Student: The target is a bacterial protein known as group-specific protein, and the binder is a nanobody.

Target: MNIENKMQVILDKRKKLNLNDDYGIQKSWNEIIEVLSENEENTIRYLENCSKEDLYWISEVFEDIAEIVQSKEFINCLRKLDKKFPKLEMTKDIDIAESYIENL

Starting binder: EVQLVESGGGLVQPGGSLTLSCAASGFTISDDVMAWYRQAPGKKRELVAGISSEGIAIYMDSVKGRFTISRDNAKNSVYLQMNSLRAEDTAVYYCATSSYSHPTKAILPSNIDLWGQGTLVTVSS

Co-folded model of the target and the binder:
């Protein structure tokens, strides 16, 4: 199953979770992190075509993905999305994610 | 010295209204996600509402349309307007803050930096 189809399944579930379903939310975060940390090029391509709605939920785990992939290119992708969607308020989350990149 | 202090709880009849207030001291809330939780006797503490620093609000399903969270950064305070109160809304209500910026991440209990001591709301016919 390609990245787009995997993410659609995961995010459809994430969006419907009760805000008080702590375990289900954490499980969904782990699934998002796993898929988006597999292949940096596929992840960047996916994110470049990502809807505002999907990006809202993915941004919960930007720092976790950044810590695994250790990529300036991933951070650059996130900065472009931040400029595109400023109302999502992602700048602080991206700053934290960038802080996990060992070679600045 | 760093604390959140709730007020405005009390006894109210079903269908009534209350406004809860939470004042922060020792820090400023302007960059934080603020939230209200509640805990009824014998139940787990549960999120009621959260509000981002930019004013984006989220609500648990059972309070949507009845409760409104708001913030006043100049007064370093957050509020919960509770309308159309029901018996199941009876609980101790807690104010909470998180330094995470993303509201749905910030309101996970493990991501809360500071809890208030709570204010009791009793809805009784």
């Amino acid at each position: 199953m390609n990245i787009e189809n995997k993410m659609q399944v995961i995010l459809d579930k994430r969006k419907k979770l009760n805000l008080n379903d702590d375990y289900g939310i954490q499980k969904s975060w782990n699934e998002i992190i796993e898929v988006l940390s597999e292949n940096e090029e596929n992840t960047i391509r996916y994110l470049e075509n990502c809807s505002k709605e999907d990006l809202y939920w993915i941004s919960e785990v930007f720092e976790d993905i950044a810590e695994i992939v250790q990529s300036k290119e991933f951070i650059n992708c996130l900065r472009k999305l931040d400029k595109k969607f400023p109302k999502l308020e992602m700048t602080k989350d991206i700053d934290i994610a960038e802080s996990y990149i060992e070679n600045l | 010295e760093v604390q959140l202090v709730e007020s405005g709880g009390g006894l109210v009849q079903p269908g009534g209204s209350l406004t809860l207030s939470c004042a922060a001291s020792g820090f400023t809330i302007s960059d934080d996600v603020m939230a209200w939780y509640r805990q009824a006797p014998g139940k787990k503490r549960e999120l009621v509402a959260g509000i981002s620093s930019e004013g984006i609000a989220i609500y648990m399903d059972s309070v949507k349309g009845r409760f409104t969270i708001s913030r006043d950064n100049a007064k370093n305070s957050v509020y919960l307007q509770m309308n159309s109160l029901r018996a199941e809304d009876t609980a101790v209500y807690y104010c909470a803050t998180s330094s995470y910026s993303h509201p749905t991440k910030a309101i996970l209990p493990s991501n809360i930096d500071l809890w208030g001591q709570g204010t009791l709301v009793t809805v009784s016919s």

Where is the site?

Tutor: Mostly on helices, where the target's acidic Glu60, Glu63 and Asp64 lie near its aromatic Trp29, Tyr56 and Trp57. Numbering is sequential along each chain, with no antibody scheme. All structures and outcomes here are computed, not measured.

Student: The first trial is N111S, in the binder's CDR3 loop, where Asn111 grazes target Trp29. Could it cost the binder some predicted grip?

Tutor: Yes, the modelled grip loosens. Ser111 makes no lasting contact, and binder Asp31 gains a salt bridge to target Lys92, so the contacts don't readily explain the loss.

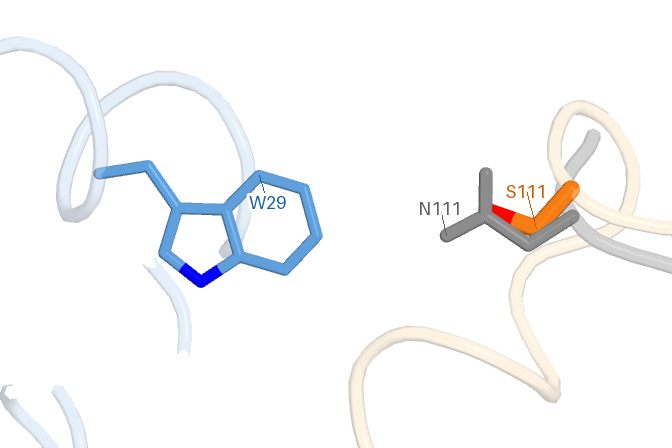
N111S near target Trp29, with the old side chain gray, the new one orange and target residues blue. The close-ups each come from a single predicted structure, whose polar contacts are dashed; the discussion ignores those that don't recur across predictions.

Student: Binder Ser52, in CDR2, has no stable target contact. What does S52V do to predicted affinity?

Tutor: Leaves it about the same, so serine stays. Val52 also lacks a partner, and small contact gains and losses elsewhere may cancel.

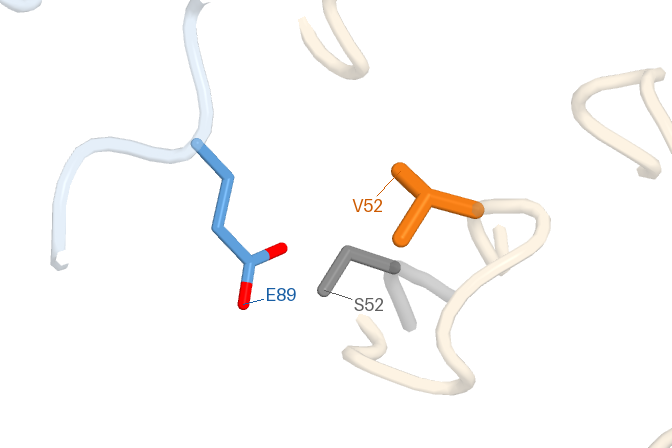
S52V with target Glu89.

Student: CDR3's Lys105 rests against target Trp29 and Glu60, hydrogen-bonds to Glu60's backbone and forms salt bridges with Glu63 and Asp64. Is K105S predicted to bind more strongly or more weakly than the best design so far?

Tutor: Far more weakly. No reliable pose emerges, but serine presumably lacks the reach and charge for that acidic patch.

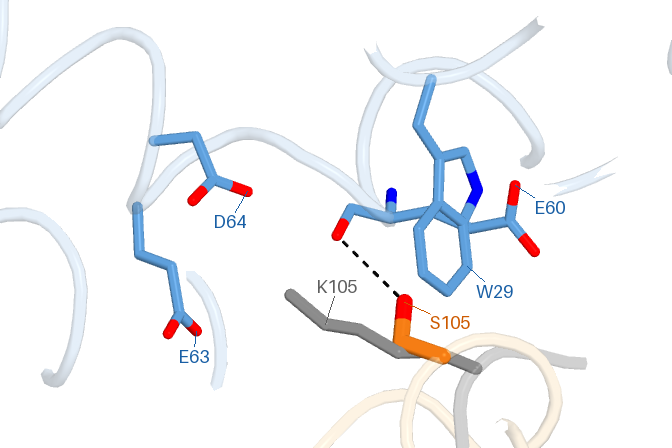
K105S with target Trp29, Glu60, Glu63 and Asp64.

Student: Could K105A, replacing the same salt-bridging lysine, cost some grip?

Tutor: Yes, the predicted grip loosens greatly. Ala105 keeps only target Trp29, and binder Glu54 loses its packing against target Glu89. Nonpolar contact alone seems insufficient at 105.

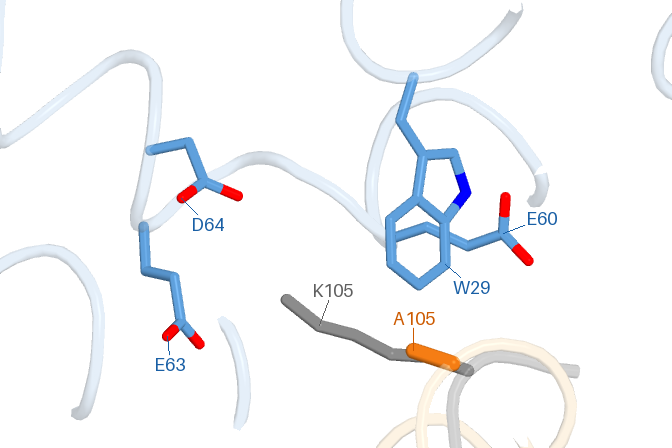
K105A with target Trp29, Glu60, Glu63 and Asp64.

Student: In CDR3, His102 sits against target Tyr56, Ser59 and Glu60, hydrogen-bonding to Ser59 and Tyr56's backbone. Binder Thr104 touches target Trp57 and hydrogen-bonds to Glu60. What do H102L and T104V together do to affinity?

Tutor: They are predicted to reduce it sharply. Leu102 keeps histidine's neighbours and adds target Asp93, while Val104 shifts to target Leu19. Neither side chain can hydrogen-bond, which probably matters, though the blame can't be divided.

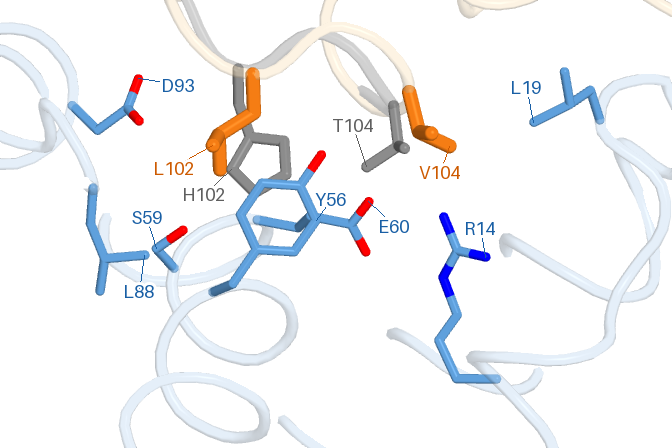
H102L and T104V with target Leu19, Tyr56, Ser59, Glu60 and Asp93.

Student: T104K alone replaces that threonine beside target Trp57 and Glu60. A stronger predicted binder, or a weaker one?

Tutor: A much weaker one, with no trustworthy pose. Despite the nearby acid, lysine may be too long for a spot that suits threonine's short hydroxyl-bearing side chain.

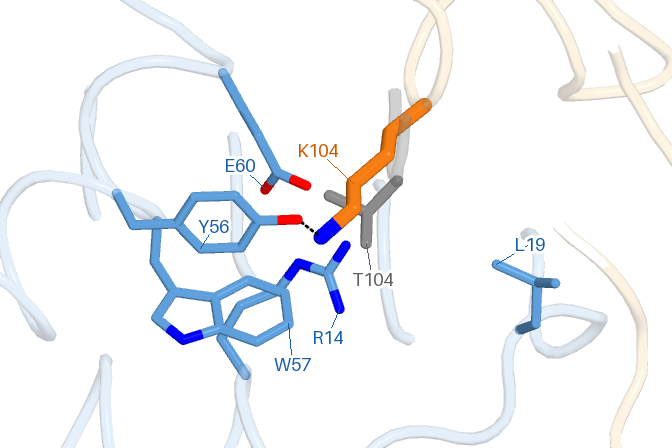
T104K with target Tyr56, Trp57 and Glu60.

Student: H102D with T104N keeps both hydrogen-bonding positions polar. Could the pair cost some grip?

Tutor: Yes, the computed grip loosens greatly, and the pose is uncertain. Target Glu60 might repel Asp102, or Asn104 might fit poorly; neither change is isolated.

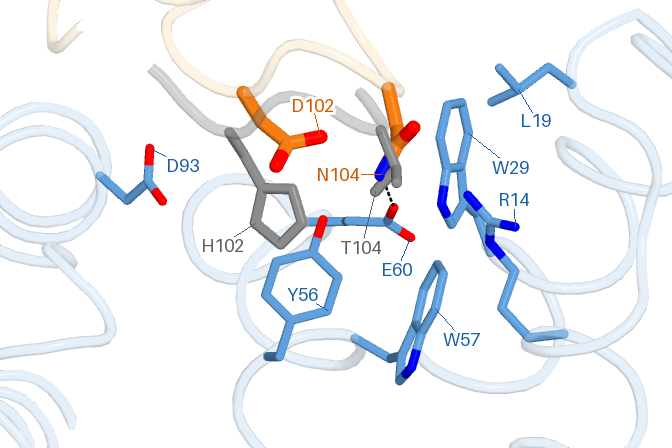
H102D and T104N with target Tyr56, Trp57, Glu60 and Asp93.

Student: What does H102W, at the histidine bonded to target Tyr56 and Ser59, do to predicted affinity?

Tutor: Reduces it severely. There is no dependable pose to inspect, but the larger ring probably can't reproduce histidine's fit and hydrogen bonds.

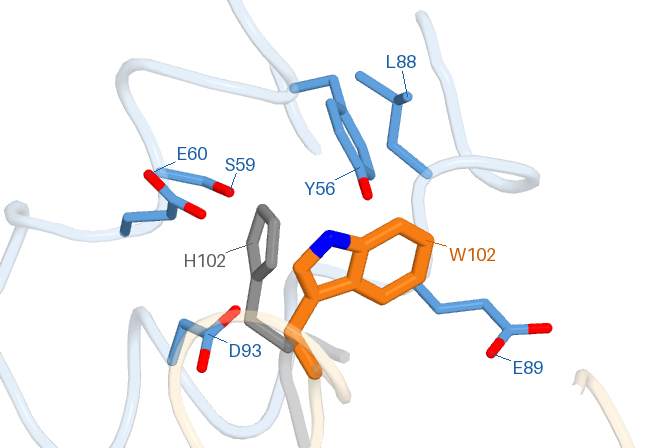
H102W with target Tyr56, Ser59 and Glu60.

Student: K105R replaces the lysine bridging target Glu63 and Asp64. Stronger or weaker in the prediction?

Tutor: Stronger, making it the best design so far. Arg105 lies against target Trp29 and Glu63, keeping the Glu60 backbone bond and Asp64 salt bridge. Its flat, charged tip may suit this aromatic and acidic patch better.

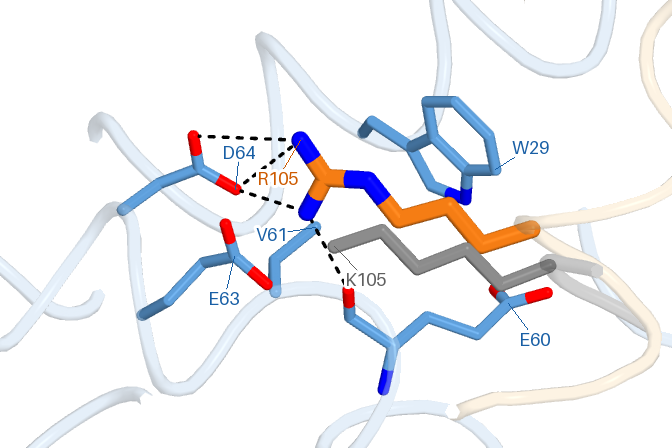
K105R with target Trp29, Glu60, Glu63 and Asp64.

Student: With Arg105 carried forward, could N111G, where asparagine brushes target Trp29, cost some grip?

Tutor: Yes, the predicted grip loosens greatly. Gly111 has no lasting contact, and binder Thr104 loses its packing against target Trp57. Since serine also hurts, asparagine may support the loop's present shape.

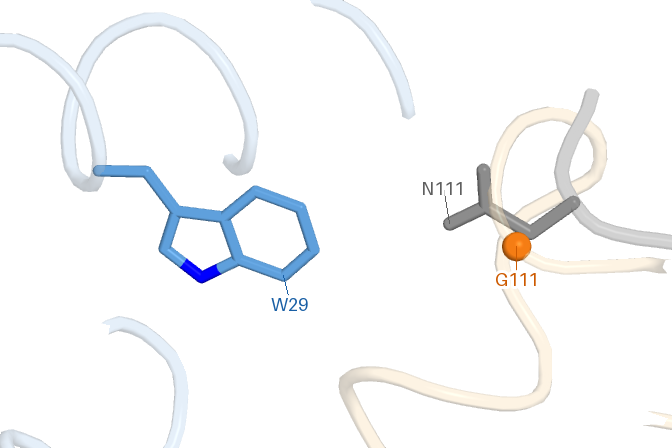
N111G with target Trp29.

Student: CDR3's Pro103 only skims target Tyr56, while binder Arg105 bridges to target Asp64. What do P103I and R105K together do to predicted affinity?

Tutor: Leave it roughly unchanged, so neither is kept. Ile103 also skims Tyr56, and Lys105 resumes its original contacts. Isoleucine might offset the loss of arginine, but its contacts don't show how.

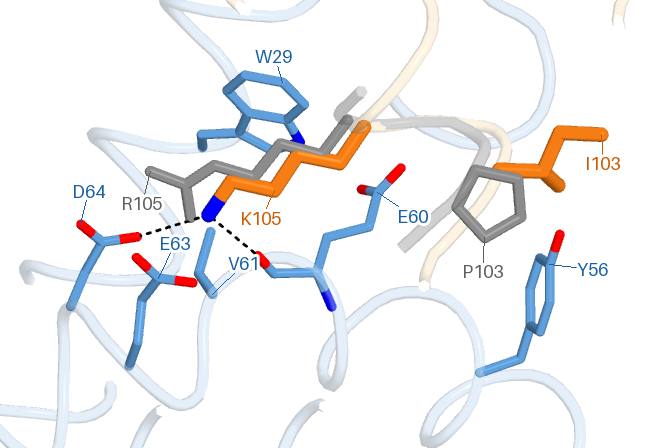
P103I and R105K with target Trp29, Tyr56, Glu63 and Asp64.

Student: CDR3's Tyr100 lightly touches target Glu63. Is Y100S expected to bind more strongly or more weakly?

Tutor: More weakly. Ser100 makes no stable contact, so tyrosine's reach toward Glu63 may matter more than it appears to.

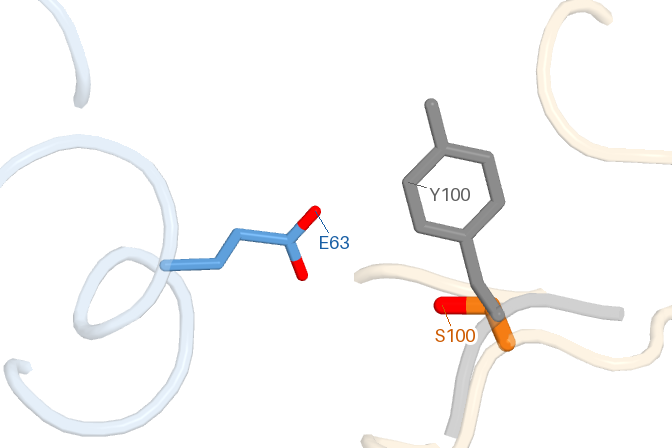
Y100S with target Glu63.

Student: CDR2's Glu54 lies against target Glu89, negative beside negative. Could E54G cost some grip?

Tutor: No, the modelled grip stays about as before, and Glu54 remains. Gly54's backbone hydrogen-bonds to Glu89; that bond and reduced repulsion may just balance the lost packing.

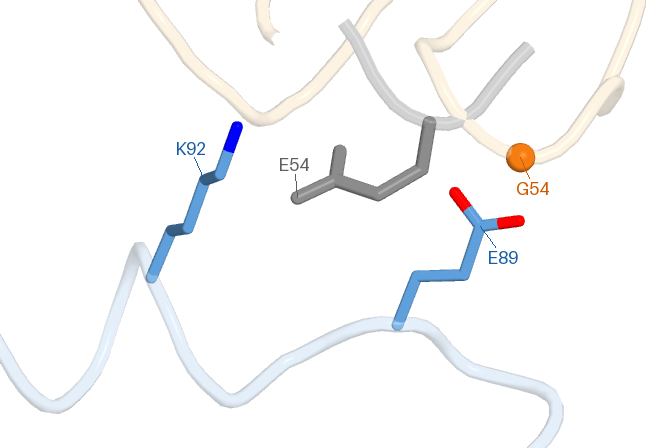
E54G with target Glu89 and Lys92.

Student: Now P103I, at the proline skimming target Tyr56, comes with L108G, at a CDR3 leucine resting on target Ile25, Gln26 and Trp29. What happens to predicted affinity?

Tutor: It rises, and both changes join the best design so far. Ile103 still skims Tyr56, and Gly108 only grazes Trp29, but binder Pro109 now settles against that ring. The loop may reseat itself, though neither change can take sole credit.

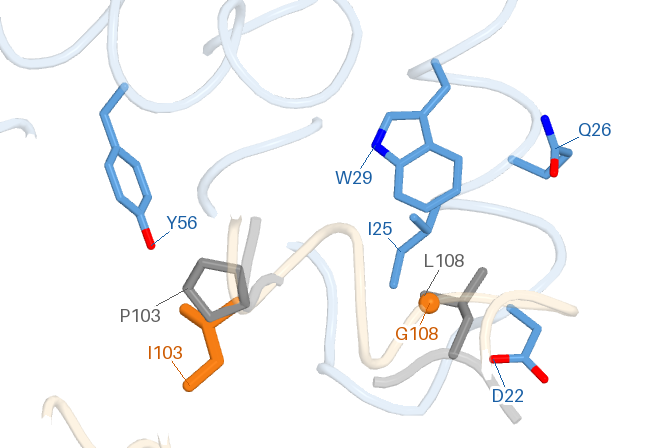
P103I and L108G with target Ile25, Gln26, Trp29 and Tyr56.

Student: Take E54G, beside target Glu89, with T104R, at the threonine touching target Trp57 and bonding to Glu60. Stronger or weaker?

Tutor: Far weaker, by prediction. Gly54 hardly meets Glu89, and Arg104 touches Trp57 and Glu60 without the hydrogen bond, though binder Arg105 gains a salt bridge to target Glu63. Since E54G alone is neutral in an earlier design, T104R is the likelier cause.

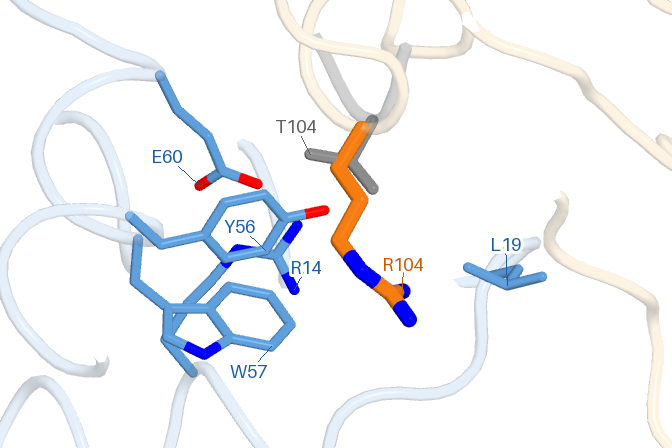
T104R with target Tyr56, Trp57 and Glu60.

Student: Binder Asn111 still brushes target Trp29. Could N111G cost some grip in the loop carrying Ile103 and Gly108?

Tutor: No, the predicted grip tightens, and the change is kept. Gly111 has no lasting contact; binder Arg105 gains a salt bridge to target Glu63, while binder His102 loses a backbone bond to target Asp93. The same change hurts badly before P103I and L108G, so its effect probably depends on the loop's shape.

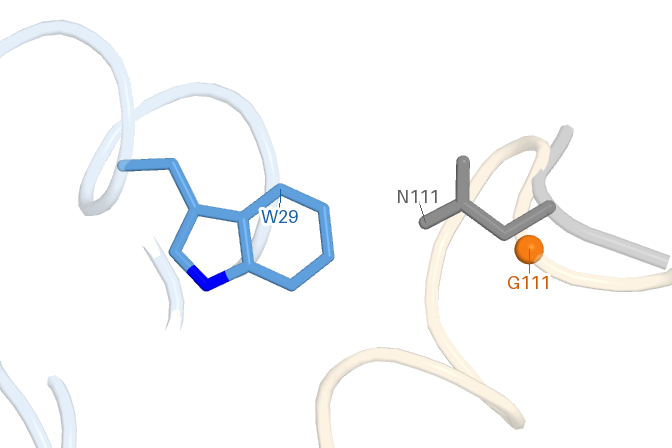
N111G with target Trp29.

Student: Which design is best overall?

Tutor: The one carrying P103I, K105R, L108G and N111G. It is predicted to bind far better than the start, with a confidently modelled interface.

Final binder: EVQLVESGGGLVQPGGSLTLSCAASGFTISDDVMAWYRQAPGKKRELVAGISSEGIAIYMDSVKGRFTISRDNAKNSVYLQMNSLRAEDTAVYYCATSSYSHITRAIGPSGIDLWGQGTLVTVSS

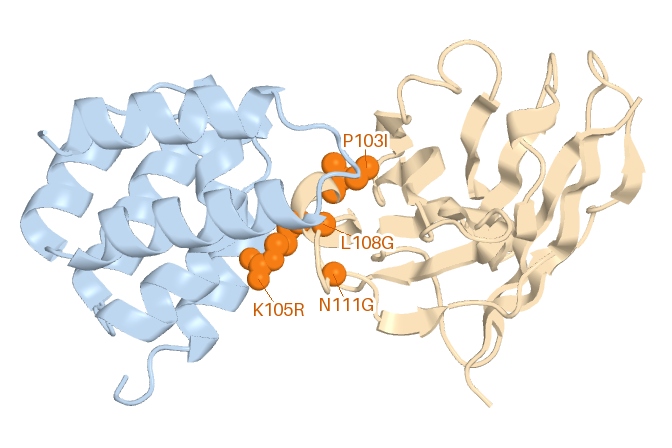
The whole final complex, with the target pale blue, the binder pale orange and changed side chains as orange spheres.

Student: What does this target want from a binder?

Tutor: The predictions favor an interface carried by CDR3. At 105 they favor a long, positive side chain, preferably arginine, reaching target Trp29, Glu60, Glu63 and Asp64. They favor histidine at 102, hydrogen-bonding to target Tyr56 and Ser59, threonine at 104 for target Trp57 and Glu60, and tyrosine at 100, which ends up hydrogen-bonded to target Glu63.

Around these, binder Ser101 bonds to target Asp93, binder Pro109 covers target Asp22, Ile25 and Trp29, and binder Leu47 and Ile58 meet target Leu19, though none of those four is varied.

The predictions disfavor short, neutral residues at 105, long, positive ones at 104, tryptophan at 102 and serine at 100. They favor glycine at 111 only alongside Ile103 and Gly108, so judge each loop change together with its neighbours.